Scientist: How does a binder grip a site made largely of loops, where exposed backbone lies among charged side chains and small hydrophobic patches? That is the problem this bacterial GerMN domain-containing protein poses for a nanobody.

Target: MGTAILGVVDENWMKQFNNFRGELSFISSKDQNGTLVFKNENASGEPARDKTFSLPVILKKTETMKIKAYFNNSKMDPEVSCNKVFPVEREIPKTESTGSASLAELFKGPTEVEKNAGFFTSINEGVILKSLTIGMESGTARADFNGQLENAVGGSCRVSAIRAQITETLKQFPTVKNVIISINGRTEDILQP

Starting nanobody: EVQLVESGGGLVQPGGSLRLSCAASGFTLKKRFMSWVRQAPGKGLEWIGRIFESGNTNYNPSLKSLVTISRDNSKNTLYLQMNSLRAEDTATYYCARDLGPYRDSFSDFDIWGQGTTVTVSS

Co-folded model of the target and the binder:
């Protein structure tokens, strides 16, 4: 889904390639052959002569799964009941980290089509999930976020909406019975009305 | 620079109608929740209504029959149509950019206009 450039733009980066470890992720709609090209380029993006390395690859059709993200909706709940949230479905690459992936989709906010259908988010842009653990016996999901989750947030309605969006998004999974939200490790004195 | 400028206020007779305008600059009005708020002399702020990004509207129940909020995206302008005005509608009227549709929390309005004054008097 685009060009990725790894390493530095000088001619010595290829000599160090065997010591490099990184991850590139691609989404492909079909199986196909490709070539991953590593280029040594100057600061203007021009390739250094004779300093490319090519690796043939096979791109397989990406396995996907559906998950839900929960948002408020101005058309389904025109009085804005604060904690009343509704799901949208998202198709994502298959992953074992379904809780984290679902929160990532939640933090993207509604798409333009979803916004036209009345969906909106109460969650600030720039919220980062720092950790997520699920106690398998208790069913308790513990989700820790950066401070952006409460930045400039006030009022009981918006706080309830934020908590509902996160809680219902995680509770879509049957192993999650309840959700504890923390901000930089704190559970008390966060998201105050 | 982000700015909201209200206009269209003035003196109007009871029973009259008035349309207020709110011109937005520095951002796209269509991509935001927008609200109208008023403040009668010596009173607190009273939320009138909002227009959602989707274009639908939600009003203070006590004012719902008297007001209509609309926007013209080509002019980046928000409107408040008021009908059947009474003396108690005398107030300064503000438009505000709304970070979320939380009428009971004015702290979520990040940009306010300077206001336009409506006086309803015979």
């Amino acid at each position: 889904m685009g060009t990725a450039i790894l390493g530095v733009v000088d001619e010595n980066w290829m000599k160090q390639f065997n010591n490099f470890r990184g991850e590139l992720s691609f989404i492909s709609s079909k199986d196909q052959n490709g070539t991953l090209v590593f280029k040594n380029e100057n600061a203007s993006g021009e390739p250094a002569r004779d300093k490319t390395f090519s690796l043939p690859v096979i791109l397989k059709k990406t396995e996907t799964m559906k998950i839900k993200a929960y948002f408020n909706n101005s058309k389904m709940d025109p009085e804005v009941s604060c904690n009343k949230v509704f799901p949208v479905e998202r198709e994502i690459p298959k992953t074992e980290s379904t809780g984290s992936a679902s929160l990532a989709e939640l933090f993207k906010g509604p798409t333009e089509v979803e916004k036209n259908a009345g969906f909106f988010t109460s969650i600030n842009e720039g919220v980062i999930l720092k950790s997520l653990t699920i106690g398998m016996e208790s069913g308790t999901a513990r989700a820790d976020f950066n401070g952006q989750l409460e930045n400039a947030v006030g009022g009981s309605c918006r706080v309830s909406a934020i908590r509902a969006q996160i809680t219902e998004t995680l509770k879509q999974f049957p192993t999650v019975k309840n959700v504890i939200i923390s901000i930089n490790g704190r559970t008390e004195d966060i998201l105050q009305p | 620079e982000v700015q909201l400028v209200e206009s269209g206020g003035g003196l109007v007779q009871p029973g009259g109608s008035l349309r207020l305008s709110c011109a937005a600059s520095g951002f796209t009005l269509k991509k935001r929740f927008m609200s109208w708020v008023r403040q009668a002399p010596g009173k607190g702020l009273e939320w009138i209504g909002r227009i959602f990004e989707s274009g639908n509207t939600n009003y203070n129940p006590s004012l719902k029959s008297l007001v209509t909020i609309s926007r013209d995206n080509s002019k980046n302008t928000l409107y408040l149509q008021m009908n059947s005005l009474r003396a108690e509608d005398t107030a300064t009227y503000y438009c505000a950019r709304d970070l979320g549709p939380y009428r009971d929390s004015f702290s979520d309005f990040d940009i306010w206009g300077q206001g336009t004054t409506v006086t309803v008097s015979s």

Colleague: Every structure and binding outcome here comes from computation rather than measurement. Numbering runs sequentially along each chain, with no antibody scheme.

In the binder's CDR1, F33 rests on target F120. In CDR2, F52 lies against target S74 and V80, E53 forms a salt bridge with K115, S54 meets N116, and N56 and N58 hydrogen-bond to S74 and the P78 backbone, respectively. In CDR3, P101 sits on target V80 and F120, while Y102 hydrogen-bonds to S122 and leans on C157 and R158. Each candidate mutates the template, the best binder so far.

Scientist: How would you characterise the impact of F52H/D104Y on the bound state?

Colleague: It is predicted to be greatly destabilised. Histidine puts a more polar ring beside target V80, and tyrosine adds bulk where binder D104 only grazes target S156 and C157. Either could hurt, but no reliable pose emerges to show which.

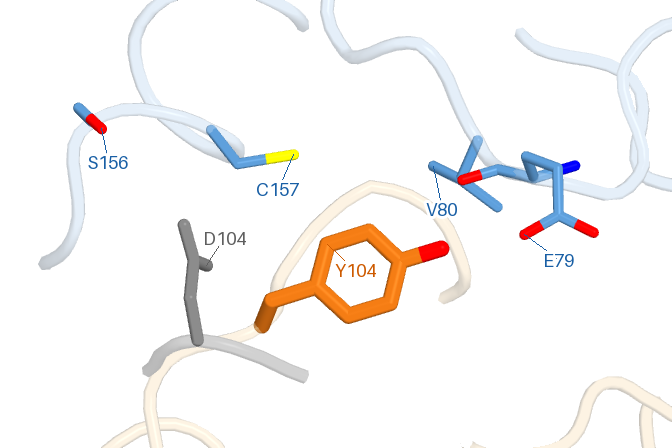
D104Y overlaid on the template's pose near target V80, S156 and C157, with the old side chain gray, the new one orange and target residues blue. Here and below, any dashes link polar atoms that lie close in one sampled model; some don't hold up in repeat predictions, and the text doesn't count them.

Scientist: Will E53P/D104N let the binder engage the target more strongly?

Colleague: No, far less strongly, by prediction. Proline cannot form the salt bridge to target K115 and restricts the CDR2 backbone, while asparagine removes a CDR3 charge. Their effects can't be separated here.

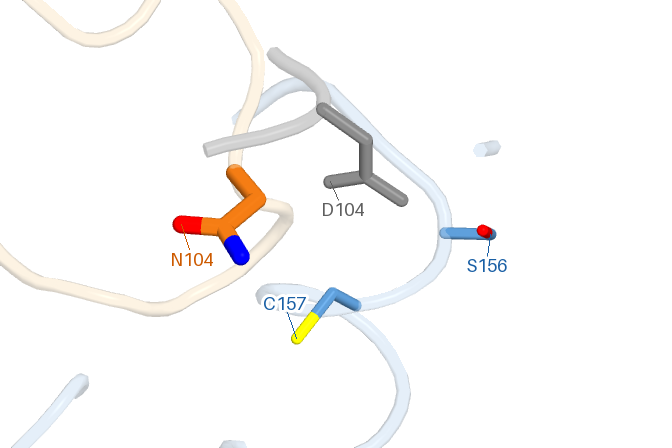
D104N overlaid on the template's pose beside target S156 and C157.

Scientist: Tell me if F52Y/S54A/N56H compromises binding.

Colleague: Yes, predicted binding is severely compromised. Binder N56 hydrogen-bonds to both backbone and side chain of target S74, a geometry histidine may not reproduce. Tyrosine also adds a hydroxyl near hydrophobic target V80. Without a dependable pose, both explanations are tentative.

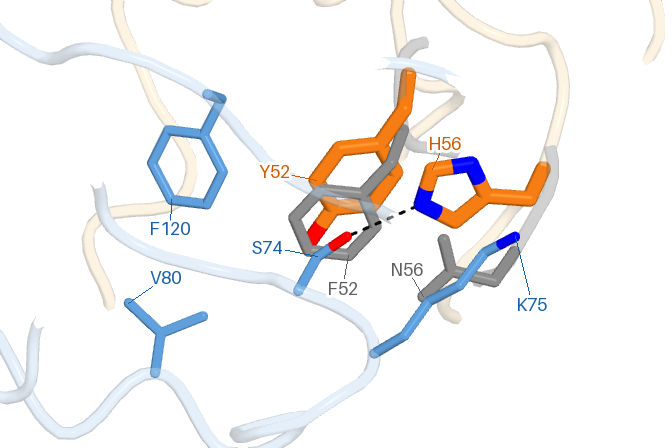
N56H and F52Y with target S74, K75, V80 and F120.

Scientist: What's the likely effect of S54R/D108I?

Colleague: Likely a large loss in predicted binding. Arginine replaces a small residue against target N116, perhaps crowding it or repelling nearby K115. Binder D108 has no lasting contact in this template, so isoleucine's role is unclear.

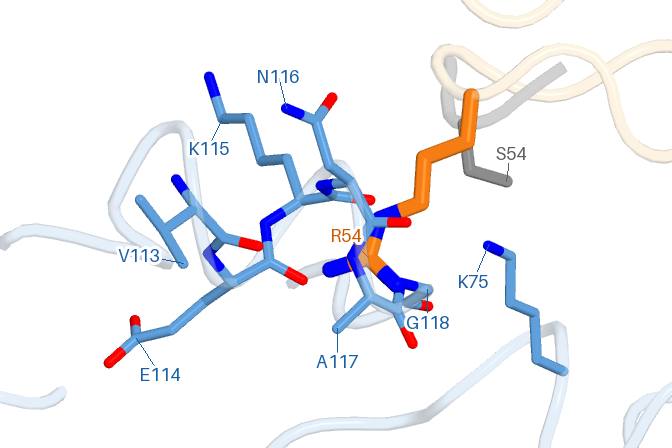
S54R overlaid on the template's pose near target K75, K115 and N116.

Scientist: What happens to affinity when D104N/S107D is introduced?

Colleague: Predicted affinity falls sharply. This shifts a negative charge along CDR3, from beside target S156 and C157 to a position without steady contact. Such sparse contacts don't explain the loss.

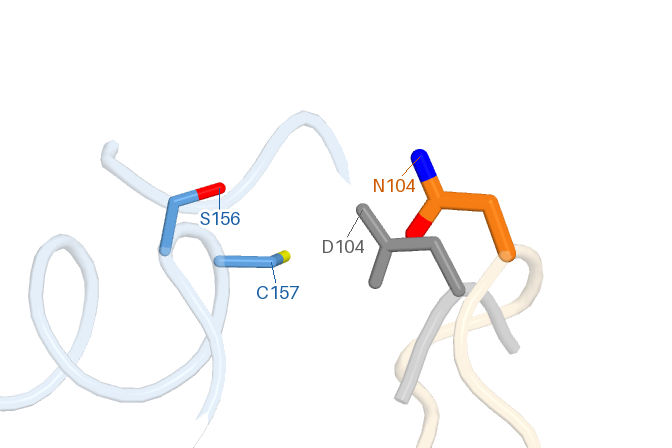
D104N beside target S156 and C157.

Scientist: How does D98A/D104N/S105A affect the bound state?

Colleague: The modelled complex is strongly destabilised. Of these binder residues, only D104 even brushes the target consistently. Stripping charges and a hydroxyl may instead alter the shape of CDR3.

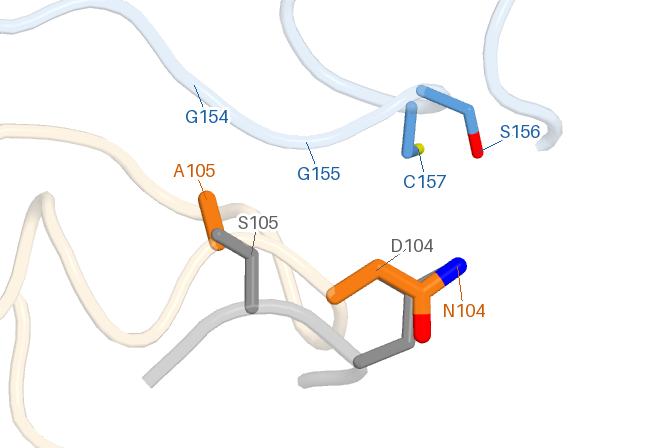
D104N and S105A with target G154, G155, S156 and C157.

Scientist: Will E53P/D98A/S105G make the binder hold on more strongly?

Colleague: No, it is expected to hold far less strongly. The acid paired with target K115 disappears, and glycine may loosen CDR3, although binder positions 98 and 105 have no steady contacts to lose.

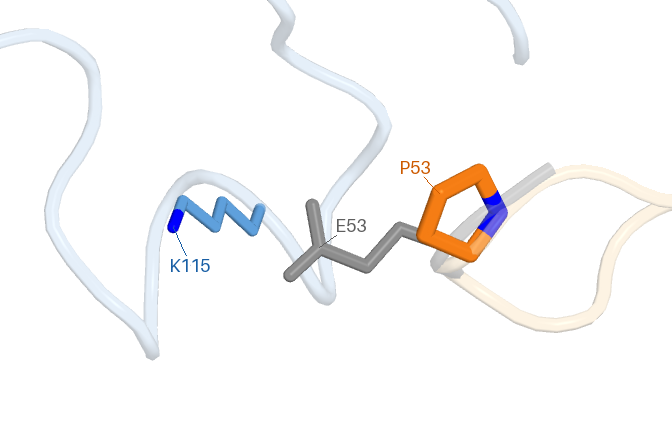
E53P beside target K115.

Scientist: Tell me if S54A/S107E compromises binding.

Colleague: It doesn't; it strengthens predicted binding, and this candidate becomes the template. Alanine rests against target N116 as serine does, so the hydroxyl seems dispensable. Binder position 107 still has no steady partner. Elsewhere, binder D104 now hydrogen-bonds to the target's S156 side chain and the backbone of S156 and C157, while E53 only skims target K115 and F119. The binder may settle differently, but neither mutation can take sole credit.

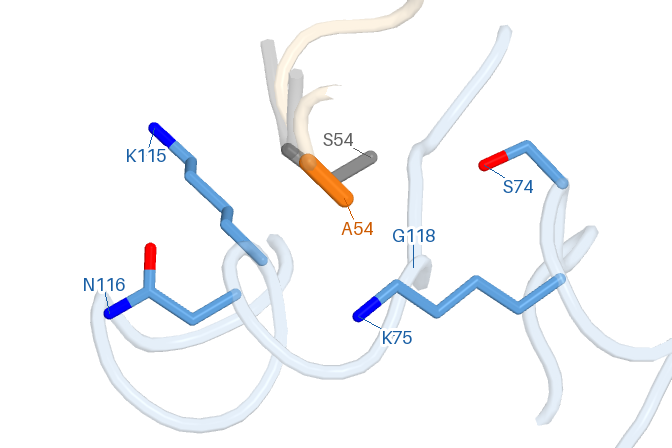
S54A with target S74, K75, K115, N116 and G118.

Scientist: What's the likely effect of E53P/D104N on this template?

Colleague: Likely a loss in computed binding. Neither new residue keeps steady target contact. Binder E53 has little to give up, but D104 loses its hydrogen bonds to target S156 and C157, plausibly because a carboxylate accepts them better than an amide.

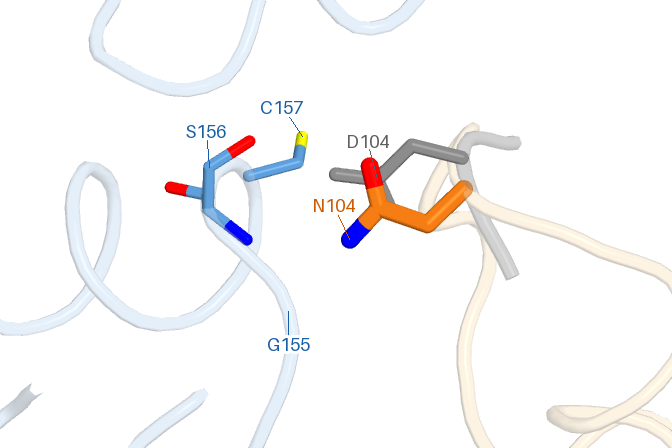
D104N with target G155, S156 and C157.

Scientist: What happens to affinity with A54Q/Y102Q?

Colleague: Expected affinity drops steeply. Glutamine needs more room than alanine beside target N116. At binder position 102, it replaces the ring lying on target C157 and R158 and may miss the bond to S122. No trustworthy pose distinguishes these possibilities.

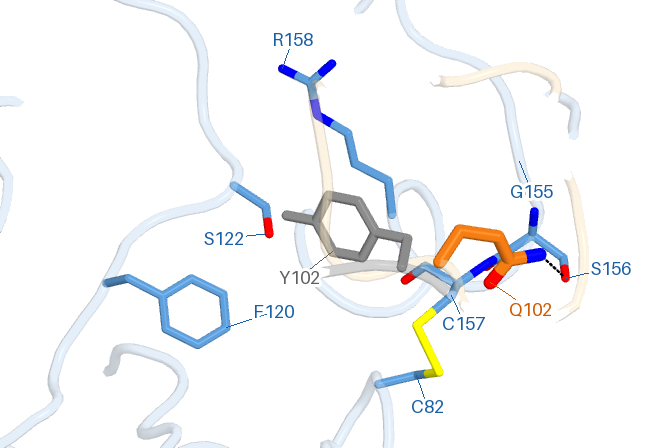
Y102Q with target F120, S122, C157 and R158.

Scientist: How would you characterise the bound state with A54S/Y102G/D104N?

Colleague: Heavily destabilised, according to the prediction. Serine returns beside target N116, glycine removes the side chain reaching S122, C157 and R158, and asparagine replaces the acid bonded to S156 and C157. CDR3 may become both less anchored and more flexible.

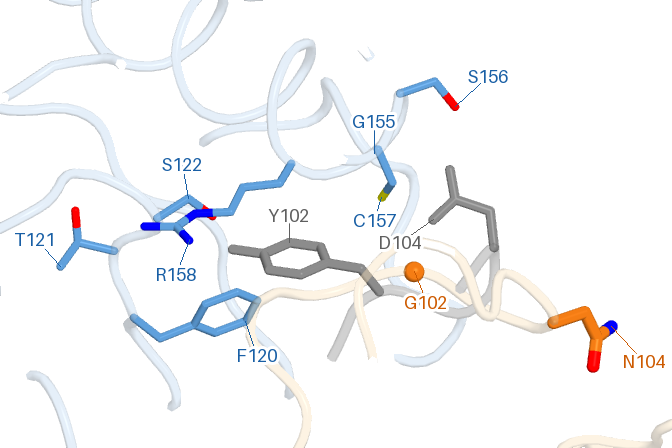
Y102G and D104N with target S122, S156, C157 and R158.

Scientist: Will F33Y/N56V/P101V let the binder engage more strongly?

Colleague: No, modelled engagement is much weaker. Valine's side chain cannot replace the hydrogen bonds from binder N56 to target S74. The other mutations alter residues against target F120, adding a hydroxyl and removing proline's rigidity. Any could contribute.

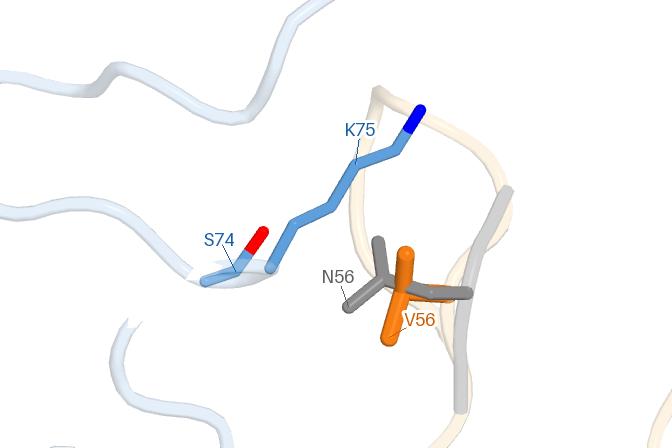
N56V overlaid on the template's pose beside target S74 and K75.

Scientist: Tell me if R32Y/E53P compromises binding.

Colleague: No, predicted binding is about the same, and the template stays. Position 32 in CDR1 has no steady contact either way, and proline loses only light touches on target K115 and F119. This suggests D104N drives the E53P/D104N loss on this template, unless R32Y compensates here.

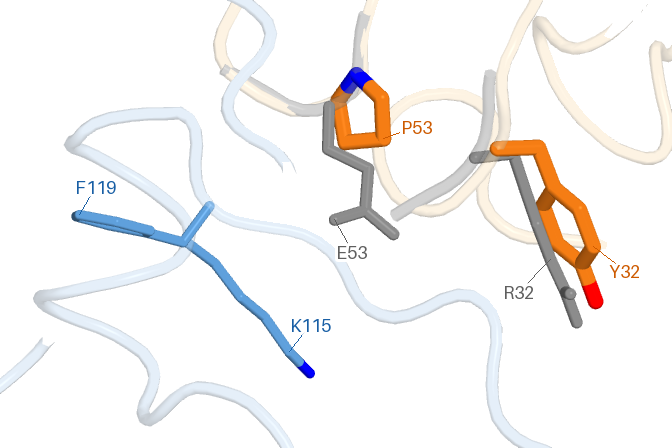
E53P and R32Y with target K115 and F119.

Scientist: What's the likely effect of D98E/Y102S/D104N?

Colleague: Likely a large gain in predicted binding, making this the template. Serine gives up tyrosine's bond to target S122 and merely grazes V80 and C157. Binder N104 loses the aspartate's hydrogen bonds, and position 98 still lacks steady contact.

The gains appear next door: binder P101 leaves target V80 for C157 and R158, and binder R103 settles against target C82. Removing the ring may let CDR3 reseat, but other candidates lacking it fare badly, so the benefit may require serine or this particular combination.

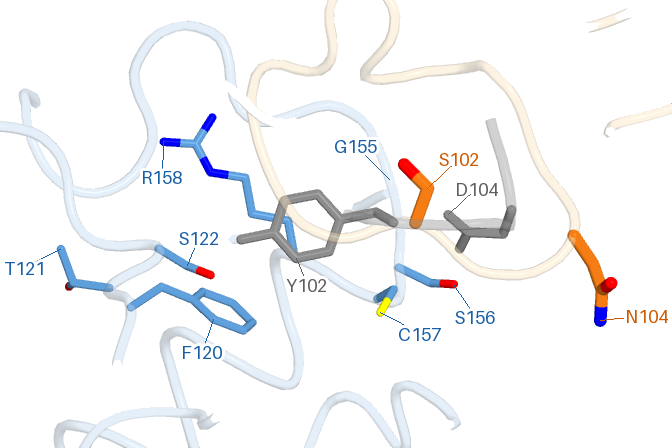
Y102S and D104N with target S122, S156, C157 and R158.

Scientist: What happens to affinity when A54I/R103W/D108S is introduced?

Colleague: Computed affinity falls a long way. In the template, R103 hydrogen-bonds to the target backbone at E79 and V80 and lies along C82 and C157. Binder D108 bonds to the backbone of target G154 and G155. Arginine suits backbone carbonyls and aspartate suits backbone NH groups, roles that tryptophan and serine probably fill poorly. Isoleucine may also crowd target N116 and its neighbours, which alanine just brushes.

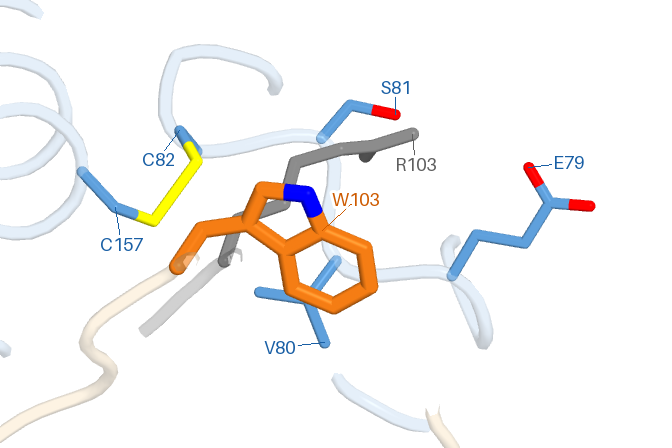
R103W with target E79, V80, S81, C82 and C157.

Scientist: Which design is best overall?

Colleague: The one carrying S54A/D98E/Y102S/D104N/S107E. It is predicted to bind far better than the start, with moderate confidence in its interface.

Final nanobody: EVQLVESGGGLVQPGGSLRLSCAASGFTLKKRFMSWVRQAPGKGLEWIGRIFEAGNTNYNPSLKSLVTISRDNSKNTLYLQMNSLRAEDTATYYCARELGPSRNSFEDFDIWGQGTTVTVSS

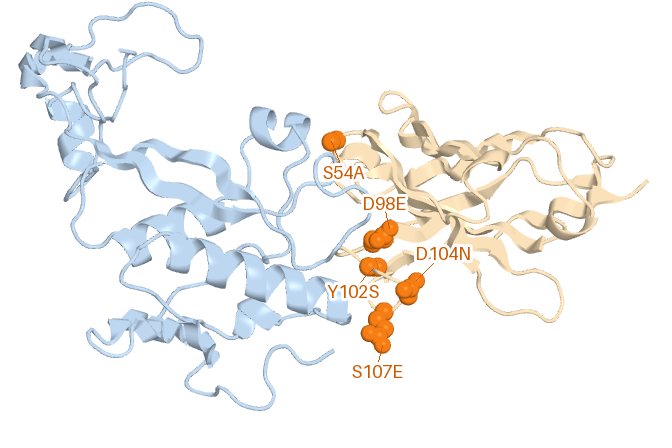
The final complex, with the target pale blue, the binder pale orange and side chains that differ from the start as orange spheres.

Scientist: What does this target want from a binder?

Colleague: The predictions favor nonpolar rings on its hydrophobic patches: binder F33 on target F120, F52 on V80, and P101 across F120, C157 and R158. They favor polar partners for its loop backbone: binder N56 for target S74, N58 for P78, R103 for E79 and V80, and D108 for G154 and G155, where binder E107 also rests. Binder E53 pairs with target K115 in the final design, though its importance seems to vary with the template.

They also favor small residues at binder position 54 and, alongside E98 and N104, serine at 102. Avoid bulk at 54 and replacing the hydrogen-bonding side chains at 56, 103 and 108. Because every candidate combines mutations, these preferences are inferences, and D104N shows that one mutation can appear in both predicted losses and a large predicted gain.